Researcher: The starting design is a nanobody against a phage protein from Phascolarctobacterium.

Target: MAGLAKEFEQLGCWESATEEENIVIYGMDFEDEKVFIVFTDDMGKTPVDAKASLVAACYSEDDCFYWGKELENFAAWQHMCNEYKPGSSALLHALEVYELPKNKTK

Nanobody: QVQLQESGGGLVQAGGSLRLSCTASGRTSSIALTGWFRQAPGKEREFVATVLANGTSTDYADSVKGRFTISRDNAKNTVYLQMNSLKPEDTAVYYCAALGIQRGRGRSLSRYWGQGTQVTVSS

Structure prediction before any mutation:
């Protein structure tokens, strides 16, 4: 399967199957903050295109949604992971404050 | 579980407008994304629009950009699709879909679907 599985794994993300046979998700645990991040494409499916938008959703350990972010593409996530250690509080903060490049309104 | 109920479909003339609603009930705190898909007769279901649960981001299919607007009313657990400048090509059954964590399934995301609402645009 072409996709981003190796790329997510290399950045320290885990992979998980879903109820839908053709959909897997990627994620990362943040133990100190007791949350995890889940990555999908903008339709909630497996991210397979490095140039497409990437959605990050932050959840409590009790599976309650806290916040979500749209990343411009996979490279945006990669750049954060190059600056901060996987699973670190600094990485989570960078993601939480991330904003899409601003030059266009909605 | 999460249940989704669509409403607002109907028959409208080309150039007209309709507003679809999708109300979520059940374990709605797990929903990350809500959106709309549509399926015309003889075609595959296609993406229309989506919005993050915290309202910070929206996305649209190219065929509807500038004509359709997705929005969210958190107090009512309701997502809307405002459809303007409708064309006969927009005729389809419109489905609401939500994506959320399924309790008891680990870190798995589940997709929930509504029953669909028919939109017919006459020329």
């Amino acid at each position: 399967m072409a996709g981003l599985a190796k790329e997510f794994e290399q950045l320290g993300c885990w992979e998980s199957a879903t109820e839908e046979e053709n959909i897997v998700i990627y994620g990362m645990d943040f133990e100190d903050e007791k949350v995890f991040i889940v990555f999908t494409d903008d339709m909630g499916k497996t991210p397979v295109d490095a140039k497409a938008s990437l959605v990050a959703a932050c959840y409590s350990e009790d599976d309650c949604f806290y916040w979500g972010k749209e990343l411009e593409n996979f490279a945006a996530w990669q750049h954060m992971c190059n600056e901060y250690k996987p699973g670190s509080s600094a990485l989570l903060h960078a993601l939480e404050v991330y904003e899409l490049p601003k030059n266009k309104t909605k | 579980q999460v249940q989704l109920q669509e409403s607002g479909g109907g028959l409208v003339q080309a150039g007209g407008s309709l507003r679809l609603s999708c109300t979520a009930s059940g374990r709605t705190s797990s929903i990350a994304l809500t959106g709309w898909f549509r399926q015309a007769p003889g075609k595959e279901r296609e993406f229309v629009a989506t919005v993050l649960a915290n309202g910070t981001s929206t996305d649209y299919a190219d065929s509807v950009k500038g004509r359709f607007t997705i929005s969210r009313d958190n107090a009512k657990n309701t997502v809307y699709l405002q459809m303007n400048s409708l064309k006969p090509e927009d005729t389809a059954v419109y489905y609401c879909a939500a994506l959320g964590i399924q309790r008891g399934r680990g870190r798995s995301l589940s997709r929930y679907w509504g029953q669909g609402t028919q939109v017919t645009v006459s020329s």

With each chain numbered sequentially, how does it sit?

Modeller: CDR1 and CDR2 gather around target Phe65, while CDR3 covers target Ile25, Phe36 and Tyr59. The binder's Arg107 and Arg111 form salt bridges with target Asp29 and Glu20, and its framework touches target Met43. Every structure and binding outcome here is a computer prediction, not a measurement.

Researcher: Taking the best design so far as each swap's parent, what does lysine in place of Arg105 do?

Modeller: By the model, binding is about as likely. Neither side chain at this CDR3 position keeps a steady hold on the target, and the charge is conserved. The parent stays.

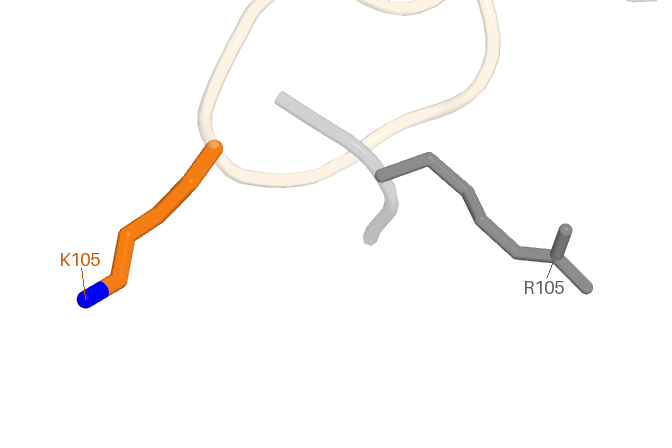
Lysine in place of Arg105, old side chain gray and new orange, with no target residue (blue in these close-ups) near enough to draw. These views use one predicted model apiece and draw its polar contacts as dashes; the description keeps to bonds found in a majority of the models.

Researcher: Asparagine in place of Leu33, with tryptophan in place of Leu109?

Modeller: That design is far less likely to bind, by the model. In the parent, Leu33 grazes the target's Met43 loop and Leu109 rests on target Ile25. Added polarity or bulk may disturb these sites, but the pose is too uncertain to tell.

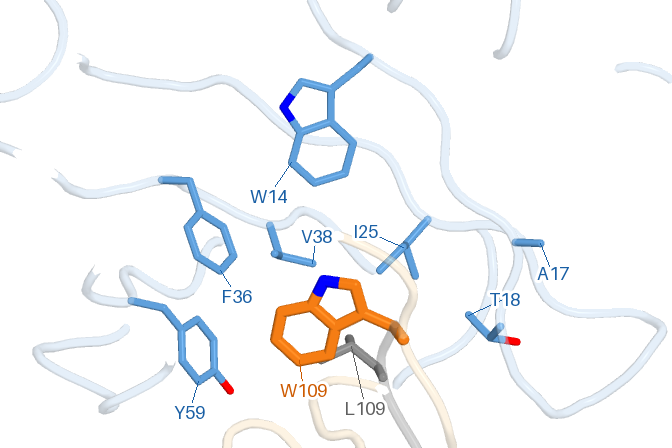
Tryptophan in place of Leu109, with target Thr18, Ile25 and Tyr59.

Researcher: Isoleucine in place of Thr50, in CDR2?

Modeller: The predicted chance of binding hardly moves. Threonine skims target Asp42, whereas isoleucine meets target Met43, a reasonable hydrophobic pairing that does not displace the parent.

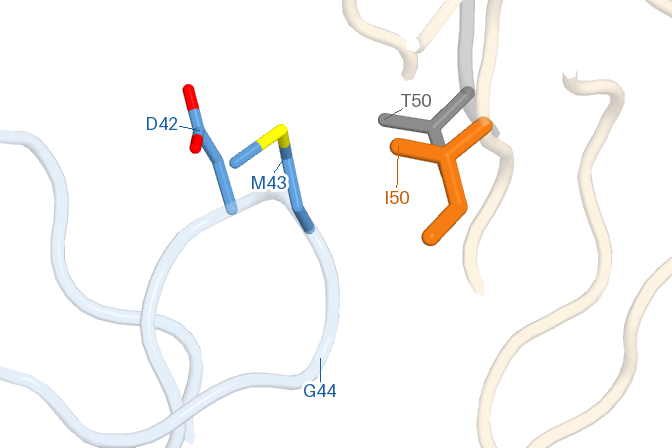
Isoleucine in place of Thr50, with target Asp42, Met43 and Gly44.

Researcher: Isoleucine in place of Ala32, plus glutamate in place of Gln102?

Modeller: The model makes this pair less likely to bind. Ala32 lies against target Tyr59 and Phe65, and Gln102 brushes target Glu19. No reliable pose emerges, so contacts cannot explain the loss.

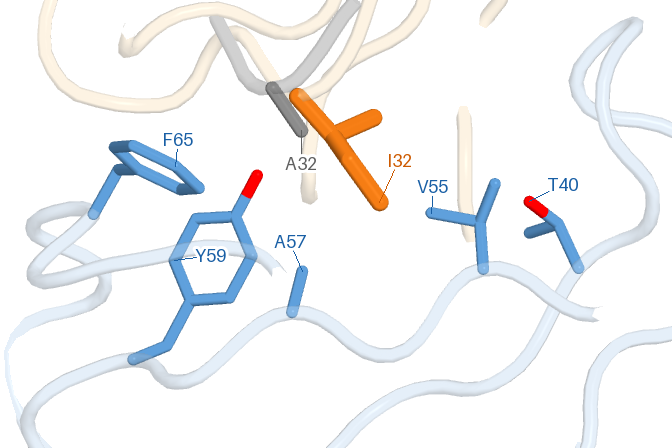
Isoleucine in place of Ala32, with target Val55, Tyr59 and Phe65.

Researcher: Lysine in place of Leu33, serine in place of Leu52 and tyrosine in place of Arg107?

Modeller: Binding becomes far less likely, by the model, with no trustworthy pose. The parent's Leu52 lies on target Gly68 and Lys69, and Arg107 covers target Trp14 and Phe36 while pairing with Asp29. Tyrosine cannot make that salt bridge, and both leucines turn polar, so any of the three could contribute.

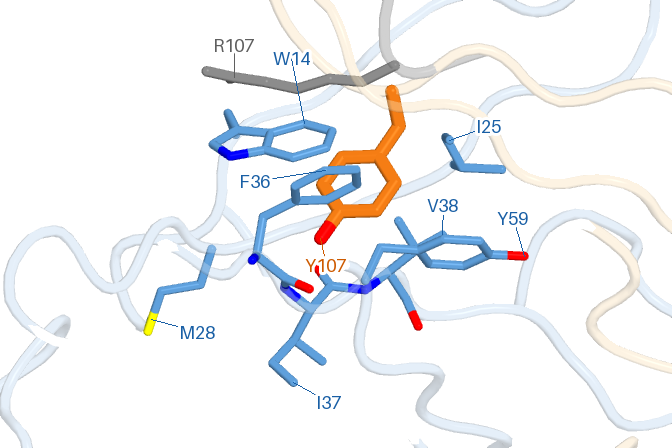
Tyrosine in place of Arg107, overlaid on the parent's pose, with target Trp14 and Phe36.

Researcher: Arginine in place of both Gly100 and Ser108?

Modeller: This design is less likely to bind, by the model. These small CDR3 residues sit lightly against target Tyr59 and the stretch around Ala17, respectively. Arginines may crowd them, though the new placement is unresolved.

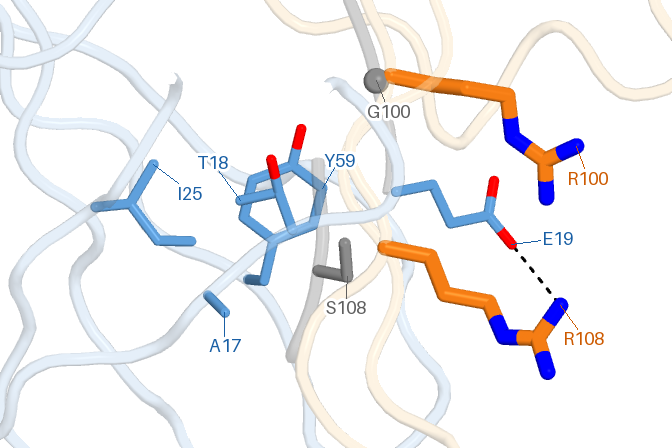
Arginine in place of Gly100 and Ser108, with target Ala17, Glu19 and Tyr59.

Researcher: Phenylalanine in place of Leu52, alanine in place of Gly100 and glutamate in place of Gln102?

Modeller: The model rates binding about equally likely, so the parent remains. Phe52 additionally reaches target Val55 and Phe65, while Ala100 still only grazes Tyr59. Glu102 faces the like charge of target Glu19, and the binder's Asn54 loses its hydrogen bond to target Gly68. Gains and losses may cancel.

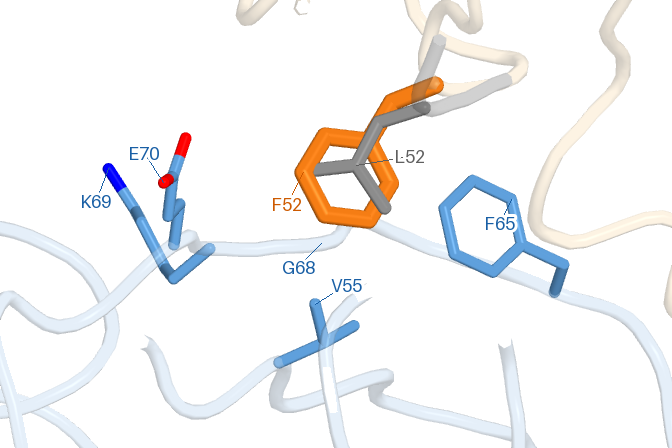
Phenylalanine in place of Leu52, with target Val55, Phe65 and Lys69.

Researcher: Aspartate in place of Asn54?

Modeller: It is more likely to bind, by the model, and becomes the parent. This CDR2 residue keeps its contact with target Phe65 and its hydrogen bond to Gly68's backbone, and adds Trp67. A carboxylate may accept that bond more strongly than an amide. Elsewhere, binder Ser108 now bonds to target Ala17's backbone.

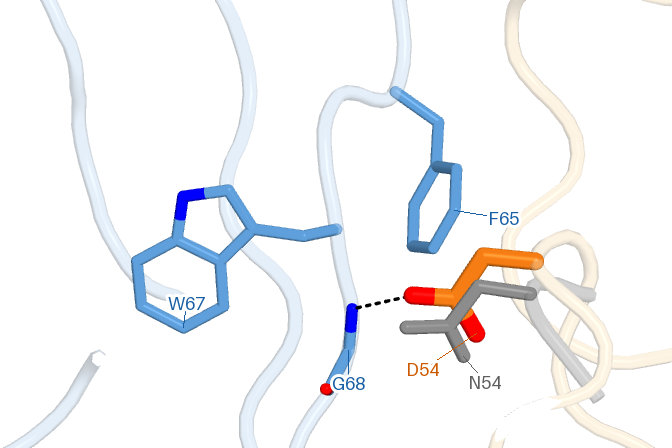
Aspartate in place of Asn54, with target Phe65, Trp67 and Gly68.

Researcher: Aspartate in place of Ser108?

Modeller: Predicted binding is essentially unchanged. The hydrogen bond moves from target Ala17's backbone to Ser16, apparently an even trade, and serine stays.

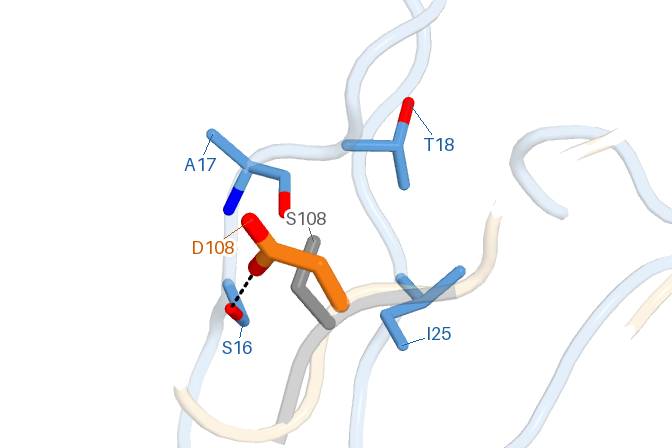
Aspartate in place of Ser108, with target Ser16 and Ala17.

Researcher: Lysine in place of Arg103, with phenylalanine in place of Leu109?

Modeller: Neither more nor less likely to bind, by the model. Position 103 still just skims target Asp63. Phe109 extends beyond target Ile25 to Thr18, Val38 and Tyr59 and makes a backbone bond with Glu19, but binder Ser108 loses its bond. Neither swap is kept.

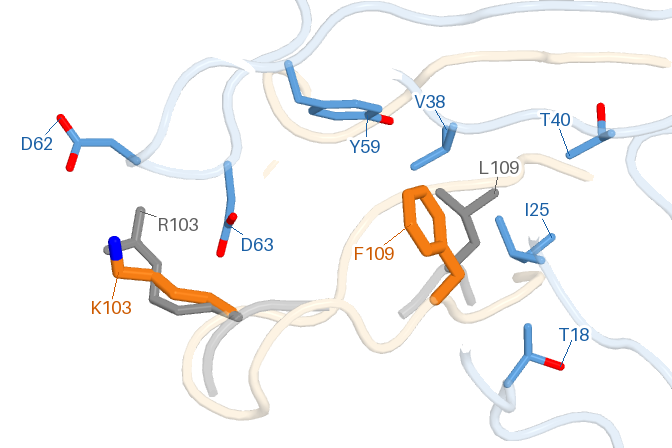
Phenylalanine in place of Leu109 and lysine in place of Arg103, with target Ile25, Tyr59 and Asp63.

Researcher: Leucine in place of Ile101?

Modeller: The model sees much the same chance of binding. Both isomers touch target Phe36, Tyr59 and Asp63, so branching seems unimportant here. The parent stands.

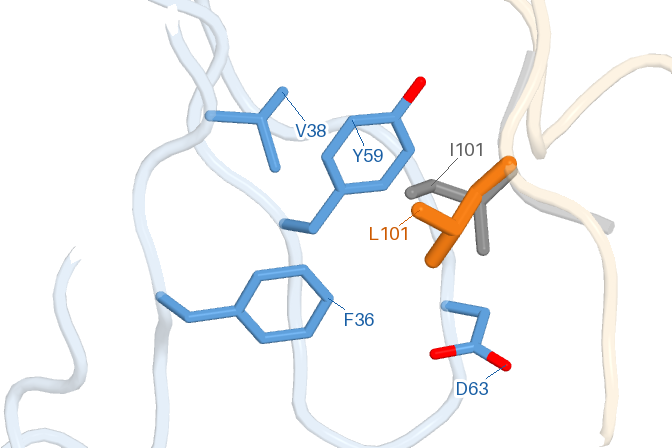
Leucine in place of Ile101, with target Phe36, Tyr59 and Asp63.

Researcher: Phenylalanine in place of Ala32, isoleucine in place of Leu99 and threonine in place of Ser108?

Modeller: Together they are far more likely to bind, by the model, giving a new parent. Phe32 retains target Tyr59 and Phe65 and adds Thr40, Val55 and Ala57. Ile99 eases away from target Gly44, Thr108 preserves the Ala17 bond, and binder Leu33 settles onto target Met43. A flat ring may suit this largely hydrophobic patch better than the earlier branched isoleucine, though neither is tested alone.

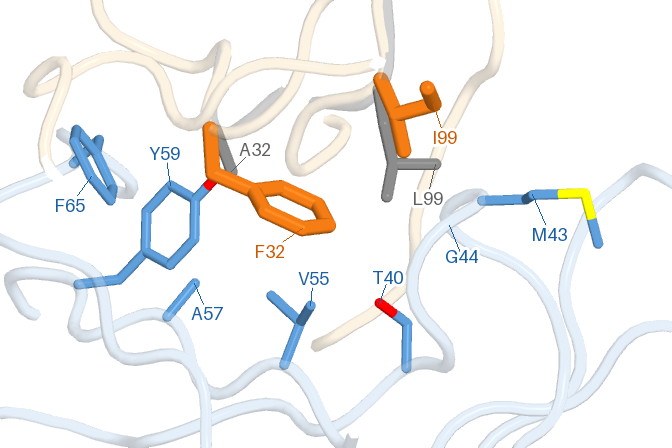
Phenylalanine in place of Ala32 and isoleucine in place of Leu99, with target Gly44, Val55, Tyr59 and Phe65.

Researcher: Phenylalanine in place of Ile101?

Modeller: Binding looks about as likely to the model, so isoleucine stays. The ring exchanges target Asp63 for Ile25, and the residue gains a backbone hydrogen bond to Tyr59. Binder Arg103 pairs with target Asp29, but binder Leu109 leaves Ile25 and Arg107 loses a bond to target Ser16, perhaps offsetting the gains.

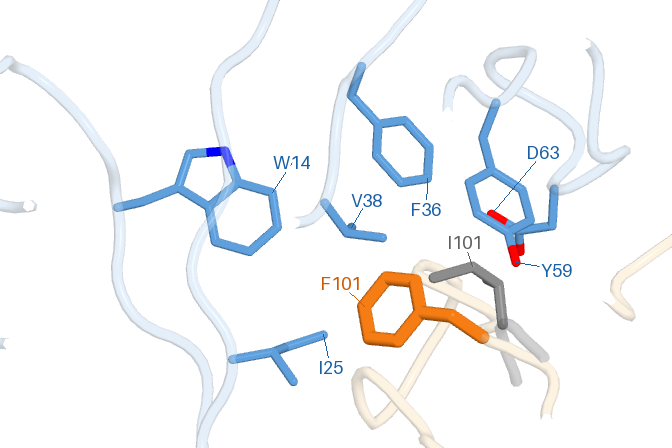
Phenylalanine in place of Ile101, with target Ile25, Phe36 and Tyr59.

Researcher: Leucine in place of Asp54, phenylalanine in place of Ile99 and proline in place of Leu109?

Modeller: By the model, this design is far less likely to bind. Leu54 gives up target Trp67 and the Gly68 bond. Phe99 presses on target Met43 and Gly44, whose backbone bonds to binder Arg111 disappear, while Pro109 still touches target Thr18 and Ile25. Lost hydrogen bonds are a plausible cause, but no single swap can be blamed.

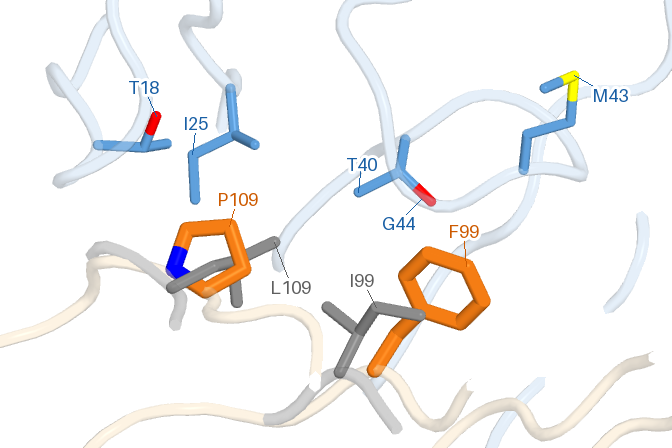
Proline in place of Leu109 and phenylalanine in place of Ile99, with target Ile25, Met43 and Gly44.

Researcher: Glutamate in place of Gln102, with methionine in place of Arg111?

Modeller: The predicted likelihood of binding holds level, and the parent is retained. Glu102 only grazes target Asp63. Met111 forfeits the Glu20 salt bridge and those same backbone bonds, so they appear dispensable here, while binder Ile101 gains a backbone bond to target Tyr59.

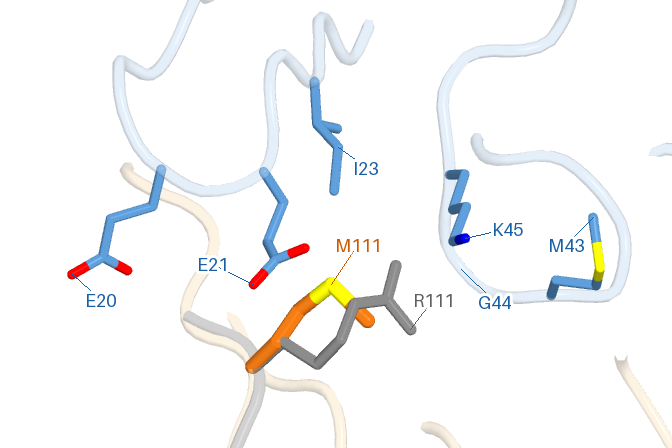
Methionine in place of Arg111, with target Glu20, Ile23 and Lys45.

Researcher: Proline in place of Thr58, with phenylalanine in place of Ile101?

Modeller: The pair is more likely to bind, by the model, and is kept. Phe101 sits much as it does alone, now also reaching target Trp14. Pro58 has no lasting contact where threonine brushed target Glu70 and Lys106, and binder Ser57 loses its Glu70 bond. Since Phe101 alone is neutral, proline seems to matter, perhaps by stiffening CDR2, though the contacts do not show why.

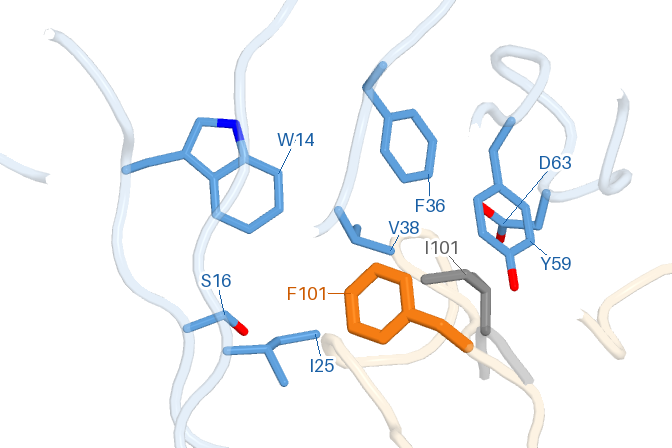
Phenylalanine in place of Ile101, with target Trp14, Ile25, Phe36 and Tyr59.

Researcher: Which design is best overall?

Modeller: That last one, carrying Phe32, Asp54, Pro58, Ile99, Phe101 and Thr108. It has a confident predicted interface and is far more likely to bind than the start, by the model.

Final sequence: QVQLQESGGGLVQAGGSLRLSCTASGRTSSIFLTGWFRQAPGKEREFVATVLADGTSPDYADSVKGRFTISRDNAKNTVYLQMNSLKPEDTAVYYCAAIGFQRGRGRTLSRYWGQGTQVTVSS

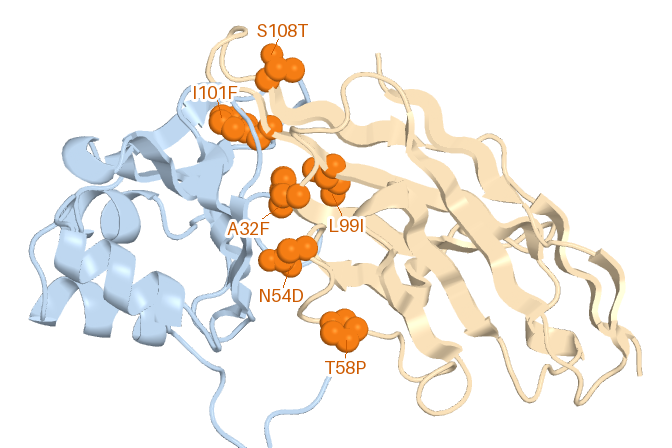
The final complex, target pale blue and binder pale orange, with side chains changed from the start as orange spheres.

Researcher: What does this target want from a binder?

Modeller: The predictions favor hydrophobic cover on both sides of target Tyr59: an aromatic ring at binder position 32, toward target Val55 and Phe65, and isoleucine, leucine or phenylalanine at 101, toward target Phe36. They favor aspartate at 54 for target Gly68's backbone, a small polar residue at 108, and proline at 58 alongside Phe101. A binder arginine, first 107 and finally 103, pairs with target Asp29.

They disfavor combinations that make binder Leu33 polar, put arginines at 100 and 108, or remove the hydrogen-bonding side chain at 54, although those swaps are never isolated. Extra contacts alone often leave predicted binding unchanged.